# Fitting a helical minibinder to a cyclic nucleotide-binding domain

How do you cover a greasy patch of protein when charged side chains run around it and into it? Leucines, valines and a methionine invite nonpolar packing, but the neighbouring glutamates and arginines are costly to take out of water unless they find polar partners. That was the problem posed by this site on a cyclic nucleotide-binding domain-containing protein from the Terrabacteria group.

Here is the target: MKALEDRPYDLSKAGDAEPTVAVARDLASSPVFEGLRSHEVDAILGAFHEQSFNAGHRVTLEGFRGSEFYLIASGTAAVDAGGRAVARLAAGDFFGEMALLGDGMRSATVVAETPMRCLVLPNNTLEQLLVAHPRLGLNLLREVVARLKDTTERPDVRVLDS

And here is the starting binder, 93 residues long: SDSLLEAFFEYLAERNPKLFIKAVALFSAALYSGDSNTGAYDFVAFFFYLTDNGDDDADFDFSDFDTSGLGFSEEDLEELKDLYREFRRELRR

Modelled complex:
């Protein structure tokens, strides 16, 4: 009897996946969607596709090209930049927003710590979504500002030339 | 969290969406680069200074900062400065 190999469902496949609705509902409560109307959330999520990663998988690699934007639906990831541990991310968090800079170079390595499910926005479509839905951009900005304020690296005006 | 900063970026998003998107990208660059990316870091630090102090004198000068590699032209910076001054003027009405 091949119990595991006989599974009829593969959630990582093609656009008819029912679990995509369940994943979208979990993400609708994310701070990223705060203040958006339900039809806006539906439109935004409709541009994403679902992808799963095994624990240990390097989703982005610092210094390599990539333009995808990611929302974490479940699991956790570690962020490393310049040899430093920068952050740990969990469900509701995002990464890859540096694609907005347009050069395609990843500024950080993001590694799945656990099995991880993401909604993935393909190939430079984030800019178009931010133009159509400015509240999404404001929510991303709010999260980046919060992270900057939580670190000892918060930018401050230099006082060396006084 | 910061009501003045959020209000300005909401104003910016309405008036110049592409410039708003560039600003979001610069804040992200500062987060991941830390103090090693001087252009993005200094740009963000100056914005925190303006919004924290409630300074409506937008006479700031980025001539010493190289933001061209970050997608900002001198014209972009000048428009951002003009929009901030206009935004602050409207708050005082």
């Amino acid at each position: 009897m091949k119990a595991l190999e006989d599974r009829p469902y593969d959630l990582s496949k093609a656009g008819d996946a029912e679990p995509t609705v369940a994943v979208a509902r979990d993400l609708a409560s994310s701070p990223v969607f705060e203040g958006l109307r339900s039809h806006e959330v539906d439109a935004i999520l409709g541009a994403f596709h679902e992808q799963s990663f095994n624990a240990g998988h390097r989703v982005t690699l610092e210094g390599f090209r990539g333009s995808e934007f990611y929302l974490i639906a479940s699991g956790t990831a570690a962020v490393d930049a310049g040899g430093r541990a920068v952050a740990r991310l969990a469900a509701g968090d995002f990464f890859g927003e540096m694609a907005l800079l347009g050069d395609g170079m990843r500024s950080a390595t993001v590694v799945a710590e656990t099995p991880m499910r993401c909604l993935v926005l393909p190939n430079n479509t984030l800019e178009q979504l931010l133009v159509a839905h400015p509240r999404l951009g404001l929510n991303l900005l709010r999260e980046v500002v919060a992270r900057l304020k939580d670190t000892t690296e918060r930018p401050d005006v230099r006082v060396l030339d006084s | 969290s910061d009501s003045l900063l959020e209000a300005f970026f909401e104003y910016l998003a309405e008036r110049n969406p592409k410039l708003f998107i560039k600003a979001v990208a610069l804040f992200s660059a500062a987060l991941y680069s830390g103090d090693s990316n001087t252009g993005a870091y200094d740009f963000v630090a100056f914005f925190f200074y303006l919004t924290d102090n409630g300074d409506d004198d937008a006479d700031f000068d980025f001539s010493d900062f190289d933001t061209s590699g970050l997608g900002f032209s001198e014209e972009d910076l000048e428009e951002l400065k003009d929009l901030y001054r206009e935004f602050r003027r409207e708050l005082r009405r």

All the structures were computed, and every verdict on binding came from a model's judgement of the interface, with nothing measured. Each variant was built on the best design so far, which I'll call the reference, and compared with it. Mutations were always in the binder, and every residue I name from position 79 upward belongs to the target.

## 1. Asp2Glu/Ala29Tyr/Tyr41Phe/Phe48Arg

With Asp2Glu/Ala29Tyr/Tyr41Phe/Phe48Arg, predicted affinity was lower. Phe48, in the binder's third helix, had rested on the target's Val145, Arg154 and Pro155, whereas arginine only grazed Thr152. Position 2 lost its salt bridge to Lys149, and position 41 let go of Pro155, while Tyr29 still met Met98. With several losses at once, no single mutation could be blamed.

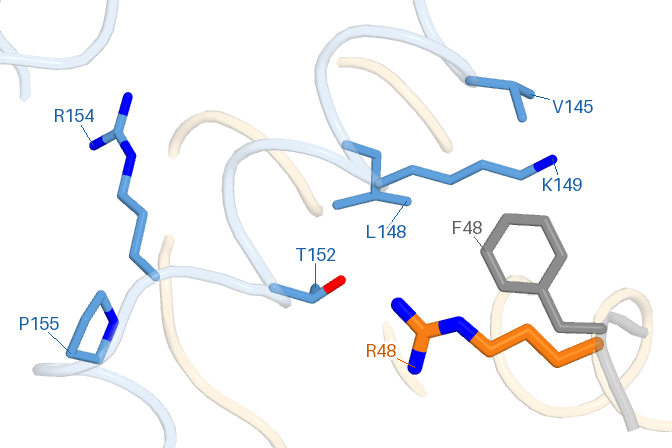
Phe48Arg near Val145, Thr152, Arg154 and Pro155, with the old side chain gray, the new one orange and the target's residues blue. In every panel, a dashed line is a polar contact in that particular model; the description keeps to bonds found in a majority of the models.

## 2. Ala30Ser/Asp52Glu

Ala30Ser/Asp52Glu was predicted to be harmful. Position 30 only brushed the target's Leu148 either way. Asp52, in the third helix, had formed a salt bridge with Arg154, and the longer glutamate lost it. That may have mattered here, as may serine's weaker preference for a helix.

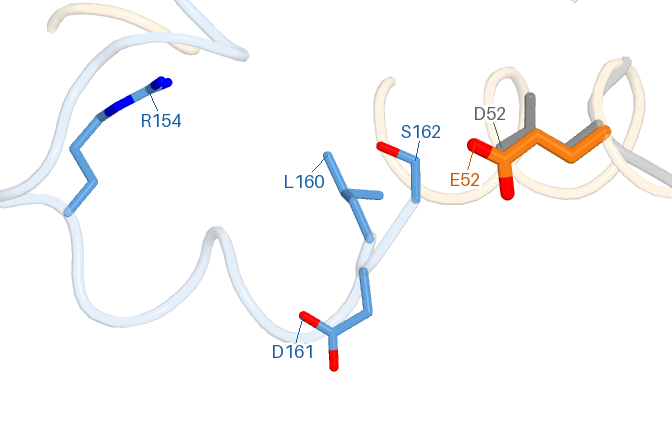
Asp52Glu with the target's Arg154 and Leu160.

## 3. Ile21Arg/Phe27Leu

Ile21Arg/Phe27Leu gave a far lower predicted affinity. In the binder's second helix, Ile21 had leaned on the target's Leu130, and Phe27 on Leu141 and Val145. Adding a charge and removing a ring could both have disturbed this nonpolar face, but the model could not place the variant reliably, so there were no new contacts to interpret.

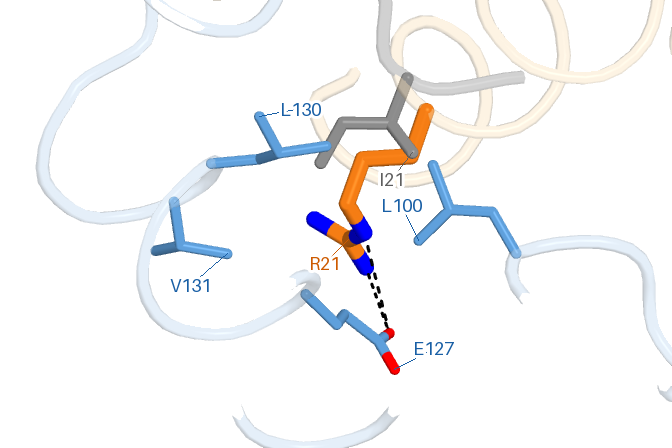
Ile21Arg with the target's Leu100, Glu127, Leu130 and Val131.

## 4. Leu5Phe/Ala29Glu/Leu31Phe

For Leu5Phe/Ala29Glu/Leu31Phe, predicted affinity was higher. Leu31, in the second helix, had touched the target's Arg147 and Leu148; phenylalanine kept both and reached across to Val86 and Ala87 on a strand. In the first helix, Phe5 added Leu141 to the existing Val145 contact. Glu29 stayed against Met98 and gained a hydrogen bond to Ser107. The larger side chains plausibly covered more surface, although Asp2 lost its salt bridge. This variant became the reference.

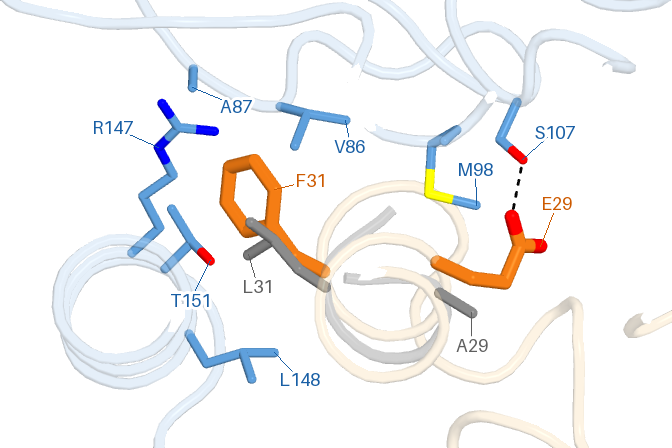
Leu31Phe and Ala29Glu with the target's Val86, Ala87, Met98, Ser107, Arg147 and Leu148.

## 5. Phe20Leu/Tyr32Arg

Phe20Leu/Tyr32Arg was predicted to be harmless, though no improvement. In the second helix, leucine sat on the target's Gly137 and Leu138 just as phenylalanine had. Tyr32 had nestled among Val79, Met98, Ser107 and Ala108, with hydrogen bonds to Glu97 and Arg147. Arginine covered less of that pocket but made a salt bridge to Glu97. Either that was a fair exchange or Leu20 masked a cost, and neither mutation was kept.

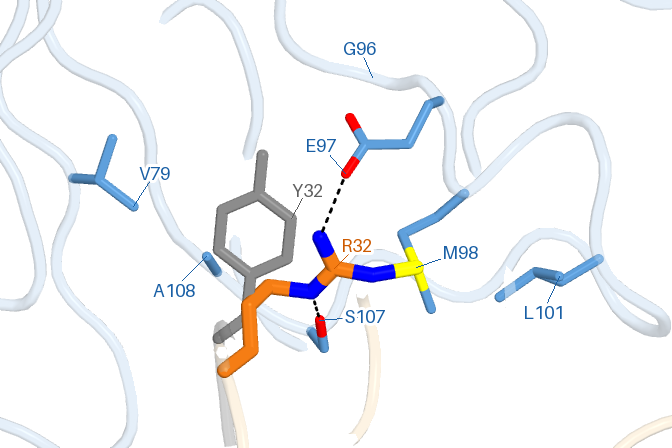
Tyr32Arg with the target's Val79, Glu97, Met98, Ser107 and Ala108.

## 6. Tyr32Arg/Ala45Glu/Phe48Met/Leu70Tyr

Predicted affinity was lower for Tyr32Arg/Ala45Glu/Phe48Met/Leu70Tyr. Arg32 again paired with the target's Glu97, but lost the tyrosine's packing and came close to the positive Arg147. In the third helix, Glu45 left Pro155, and Met48 exchanged Val145, Leu148 and Pro155 for Lys149. Loop position 70 remained marginal. The whole binder shifted, making the causes hard to separate.

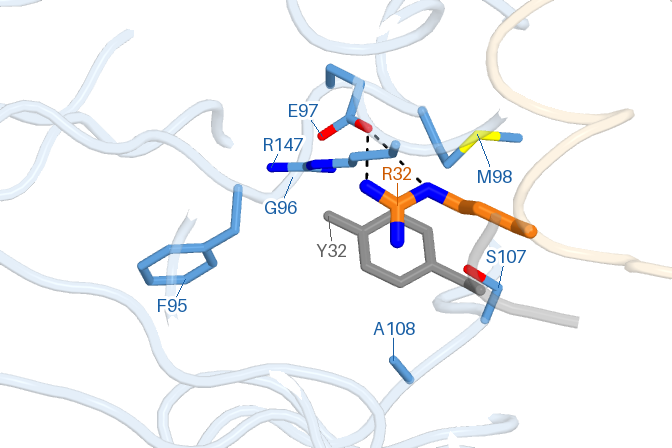
Tyr32Arg with the target's Glu97, Met98 and Arg147.

## 7. Phe31Leu/Tyr32Arg

The pair Phe31Leu/Tyr32Arg was predicted to be very harmful. Leu31 stayed on the target helix, at Val144, Arg147 and Leu148, but no longer reached Val86 or Ala87. Arg32 offered only its salt bridge to Glu97. Removing both rings had apparently loosened the grip on the target's strands, and an ion pair did not make up for it.

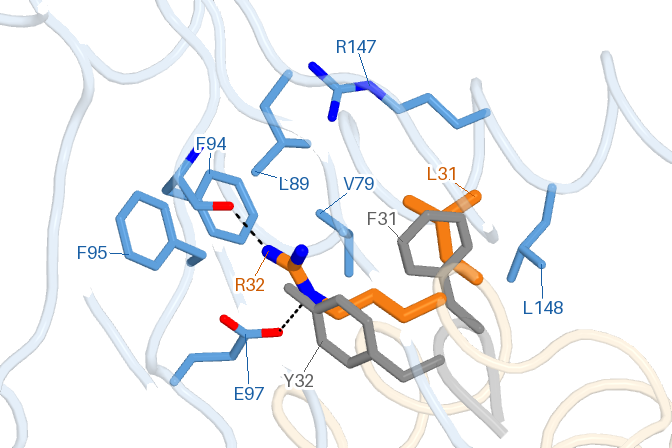
Tyr32Arg and Phe31Leu with the target's Val79, Glu97, Arg147 and Leu148.

## 8. Phe9Met/Ser28Gly/Tyr32Arg

With Phe9Met/Ser28Gly/Tyr32Arg, predicted affinity was much lower. Met9, in the first helix, kept phenylalanine's contact with the target's Leu141. Ser28, in the second, had donated a hydrogen bond to Glu97 and fitted against Met98 and Val144. Glycine lost the bond and most of that fit, and it also tends to destabilize helices. Arg32 reached Glu97, Val79, Phe95 and the backbone of Phe94, but again lay near Arg147.

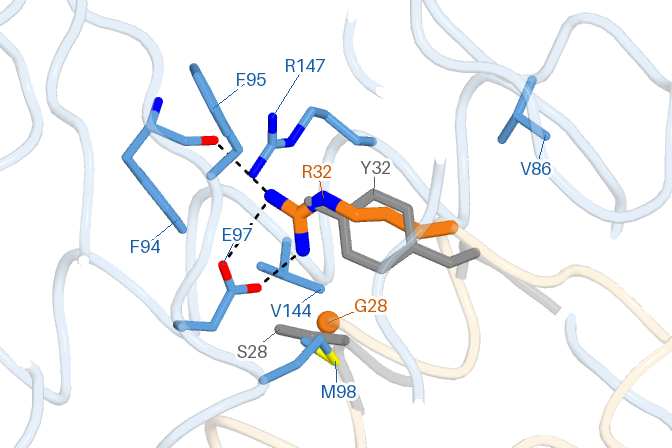
Tyr32Arg and Ser28Gly with the target's Phe94, Phe95, Glu97, Met98 and Arg147.

## 9. Ile21Ala/Ser28Gly

Ile21Ala/Ser28Gly was predicted to be harmful. Alanine fell short of the packing that Ile21 had made with the target's Leu100 and Leu130, and Gly28 once more had no hydroxyl to offer Glu97. Both mutations thinned the second helix's binding face, and this comparison could not divide the cost between them.

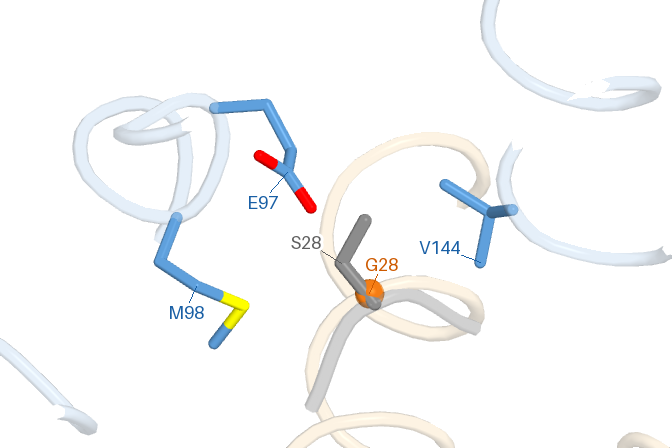
Ser28Gly with the target's Glu97, Met98 and Val144.

## 10. Phe20Leu/Glu29Ala/Phe48Ile

Phe20Leu/Glu29Ala/Phe48Ile left predicted affinity about the same. Leu20 held on to the target's Gly137, Ala29 kept Met98 but lost the hydrogen bond to Ser107, and Ile48 gave up the ring's packing on Val145, Leu148 and Pro155. The contacts did not explain why these losses were tolerated. The reference stood.

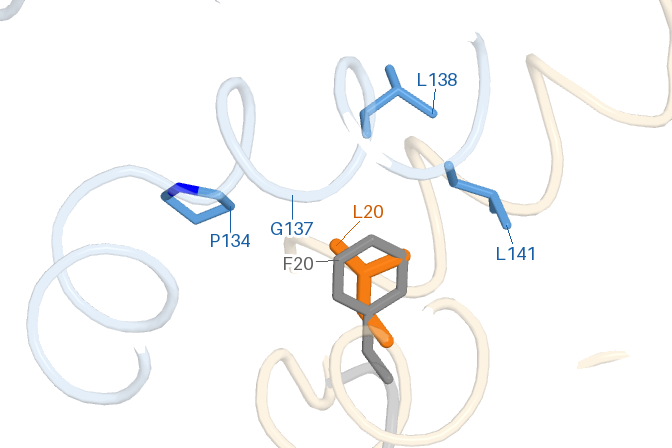
Phe20Leu with the target's Gly137, Leu138 and Leu141.

## 11. Ala25Gln/Phe31Leu/Phe48Tyr/Gly69Ala

Ala25Gln/Phe31Leu/Phe48Tyr/Gly69Ala came out with lower predicted affinity. Gln25 still met the target's Leu101, and loop position 69 stayed clear of the interface. Leu31 retained Val86 this time but lost Ala87, while Tyr48 kept Val145 and traded Leu148 and Pro155 for Lys149. Poorer coverage at position 31 was one possible cause, in keeping with variant 7.

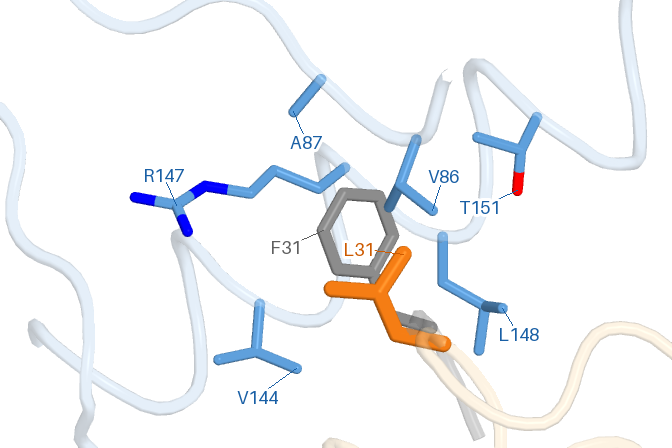
Phe31Leu with the target's Val86, Ala87, Arg147 and Leu148.

## 12. Phe9Trp/Ile21Val/Phe31Lys

Predicted affinity was far lower with Phe9Trp/Ile21Val/Phe31Lys. Trp9 remained on the target's Leu141, and Val21 kept Leu130 but lost Leu100. Lys31 formed a salt bridge with Glu97 and lay along Val144 and Arg147, abandoning Val86, Ala87 and Leu148. A flexible, charged chain was probably a poor substitute for a ring between those nonpolar residues, though the other mutations may have contributed.

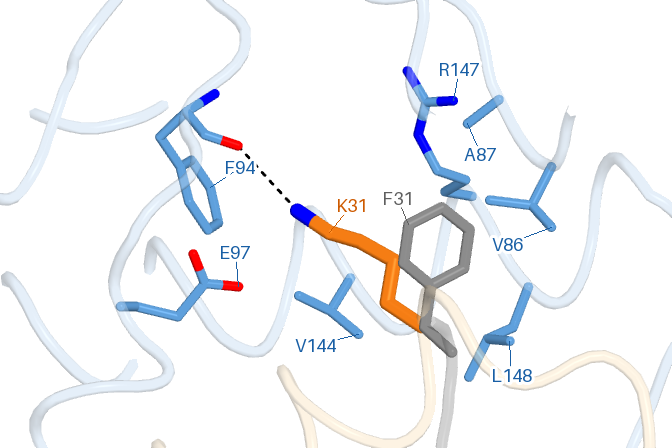
Phe31Lys with the target's Val86, Ala87, Glu97, Arg147 and Leu148.

## 13. Asp2Gln/Ser33Ala

Asp2Gln/Ser33Ala was predicted to be harmless. Position 2, in the opening loop, had no lasting target contact before or after. Ser33, in the second helix, had made a backbone hydrogen bond with the target's Arg84, which alanine only skimmed. That bond seemed dispensable, but nothing was gained and the reference was retained.

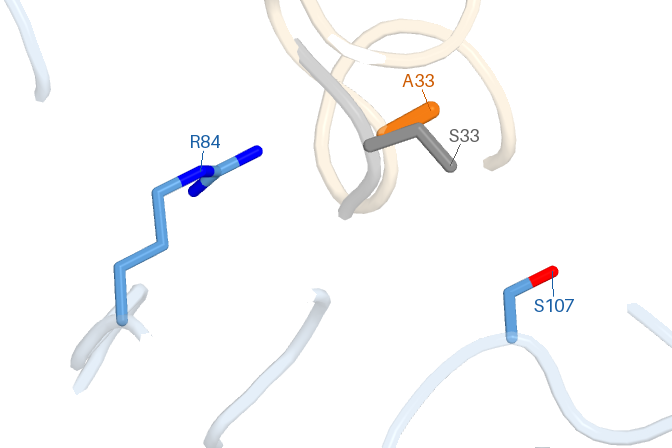
Ser33Ala with the target's Arg84 and Ser107.

## 14. Glu6Asp/Phe20Leu

Glu6Asp/Phe20Leu was predicted to be helpful. The shorter Asp6 lost the salt bridge to the target's Arg142, but Glu10, a turn along the first helix, took it over, and Asp2 regained Lys149. Leu20 covered Gly137 and Leu138 as phenylalanine had. The rearranged charges or a subtly better fit might have been responsible; Phe20Leu had brought no net gain in its earlier combinations. Both mutations entered the reference.

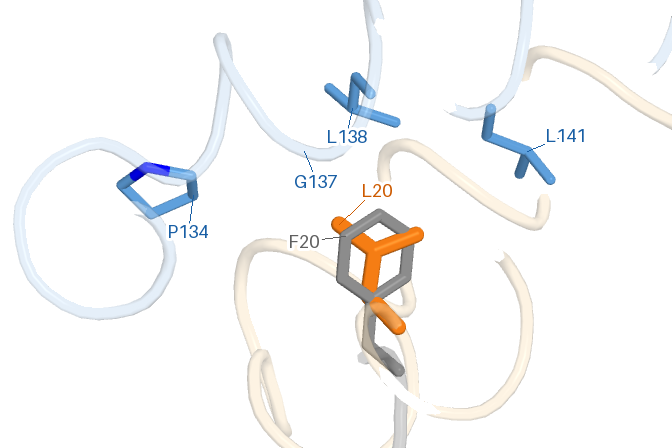
Phe20Leu with the target's Pro134, Gly137 and Leu138.

## 15. Phe31Leu/Tyr32Arg/Ser36Arg

For Phe31Leu/Tyr32Arg/Ser36Arg, predicted affinity was lower. Leu31 lost the target's Val86, Ala87 and Thr151, and Arg32 swapped the tyrosine's broad packing for a salt bridge to Glu97, close to Arg147. In the following loop, Ser36 had been out of contact, and arginine brought a like charge near Arg84. As in variant 7, losing the two rings was the likeliest explanation.

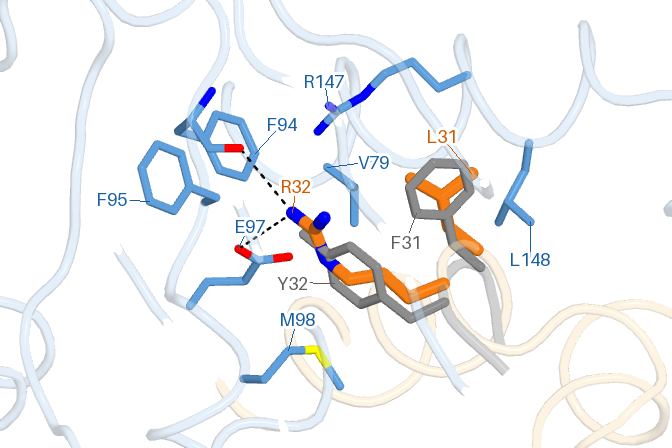
Tyr32Arg and Phe31Leu with the target's Val79, Glu97, Met98, Arg147 and Leu148.

## 16. Lys18Arg/Ile21Ala/Ser36Arg/Asp52Glu

With Lys18Arg/Ile21Ala/Ser36Arg/Asp52Glu, predicted affinity was higher. Early in the second helix, Lys18 had lain against the target's Val131; arginine instead formed a salt bridge with Glu127. Ala21 exchanged isoleucine's contacts with Glu127 and Leu130 for Leu100, and the binder's Val24 settled onto Glu97 and Leu100, perhaps because the helix could sit closer. Arg36 still lay near Arg84, and position 52 had no steady partner either way.

All but Lys18Arg had appeared in less favorable variants, which made it a tempting explanation, but it was never tested alone. All four were carried into the reference.

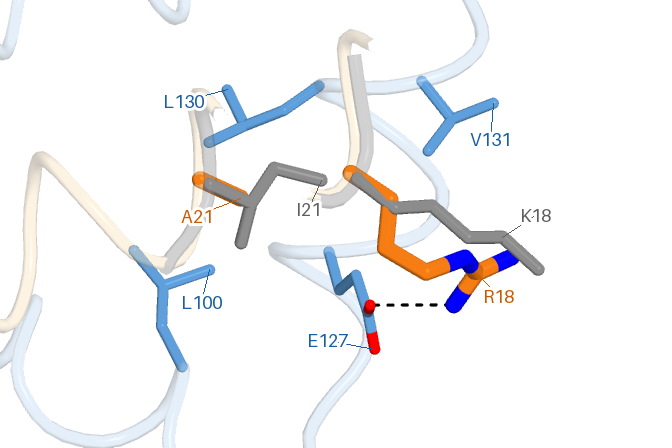
Ile21Ala and Lys18Arg with the target's Leu100, Glu127, Leu130 and Val131.

## 17. Phe9Tyr/Glu52Tyr

Phe9Tyr/Glu52Tyr was predicted to be strongly harmful. Tyr9 still lay on the target's Leu141, and Tyr52 actually gained packing and a hydrogen bond with Arg158, while the binder's Val44 lost Pro155. These contacts did not account for so large a drop. One guess was that a hydroxyl fitted poorly at position 9, where methionine and tryptophan had also accompanied large losses.

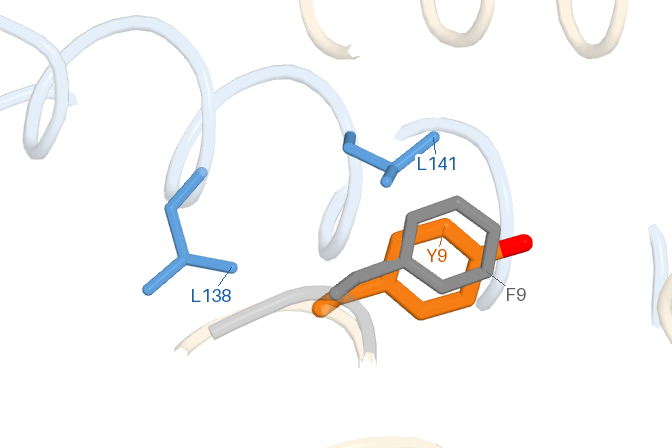
Phe9Tyr with the target's Leu138 and Leu141.

## What this target wants from a binder

The best design overall was variant 16, with a confidently modelled interface and a predicted affinity far higher than the start. It carried Leu5Phe/Glu6Asp/Lys18Arg/Phe20Leu/Ile21Ala/Ala29Glu/Leu31Phe/Ser36Arg/Asp52Glu.

Its sequence was: SDSLFDAFFEYLAERNPRLLAKAVALFSEAFYSGDRNTGAYDFVAFFFYLTENGDDDADFDFSDFDTSGLGFSEEDLEELKDLYREFRRELRR

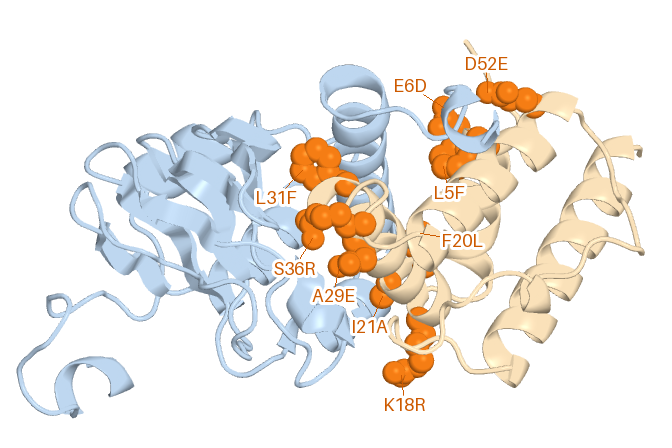
The final complex, with the target pale blue, the binder pale orange and the side chains that differ from the start as orange spheres.

So what did the predictions favor? Since mutations always came in groups, the answer rested on recurring patterns. The binder's second helix carried most of the interface, with Phe31 spanning the target's Val86, Ala87 and Leu148, and Tyr32 packing on Val79 and Met98. The small hydroxyl of Ser28 joined that of Tyr32 in bonding to Glu97. Phenylalanines at binder positions 5, 9 and 27 covered the target's Leu141 and Val145, while Leu20, Ala21, Val24 and Ala25 supplied compact nonpolar packing. The third helix rested on Pro155 and added Phe48, although one variant tolerated isoleucine there.

The predictions favored charged side chains at the margins, with the binder's Glu10 facing Arg142 and Arg18 facing Glu127; the hydrogen bond from Glu29 to Ser107 seemed optional. They argued against replacing Phe9 or Phe31, against glycine at 28, and against trading a well-packed ring for a positive charge, even one that reached the target's Glu97.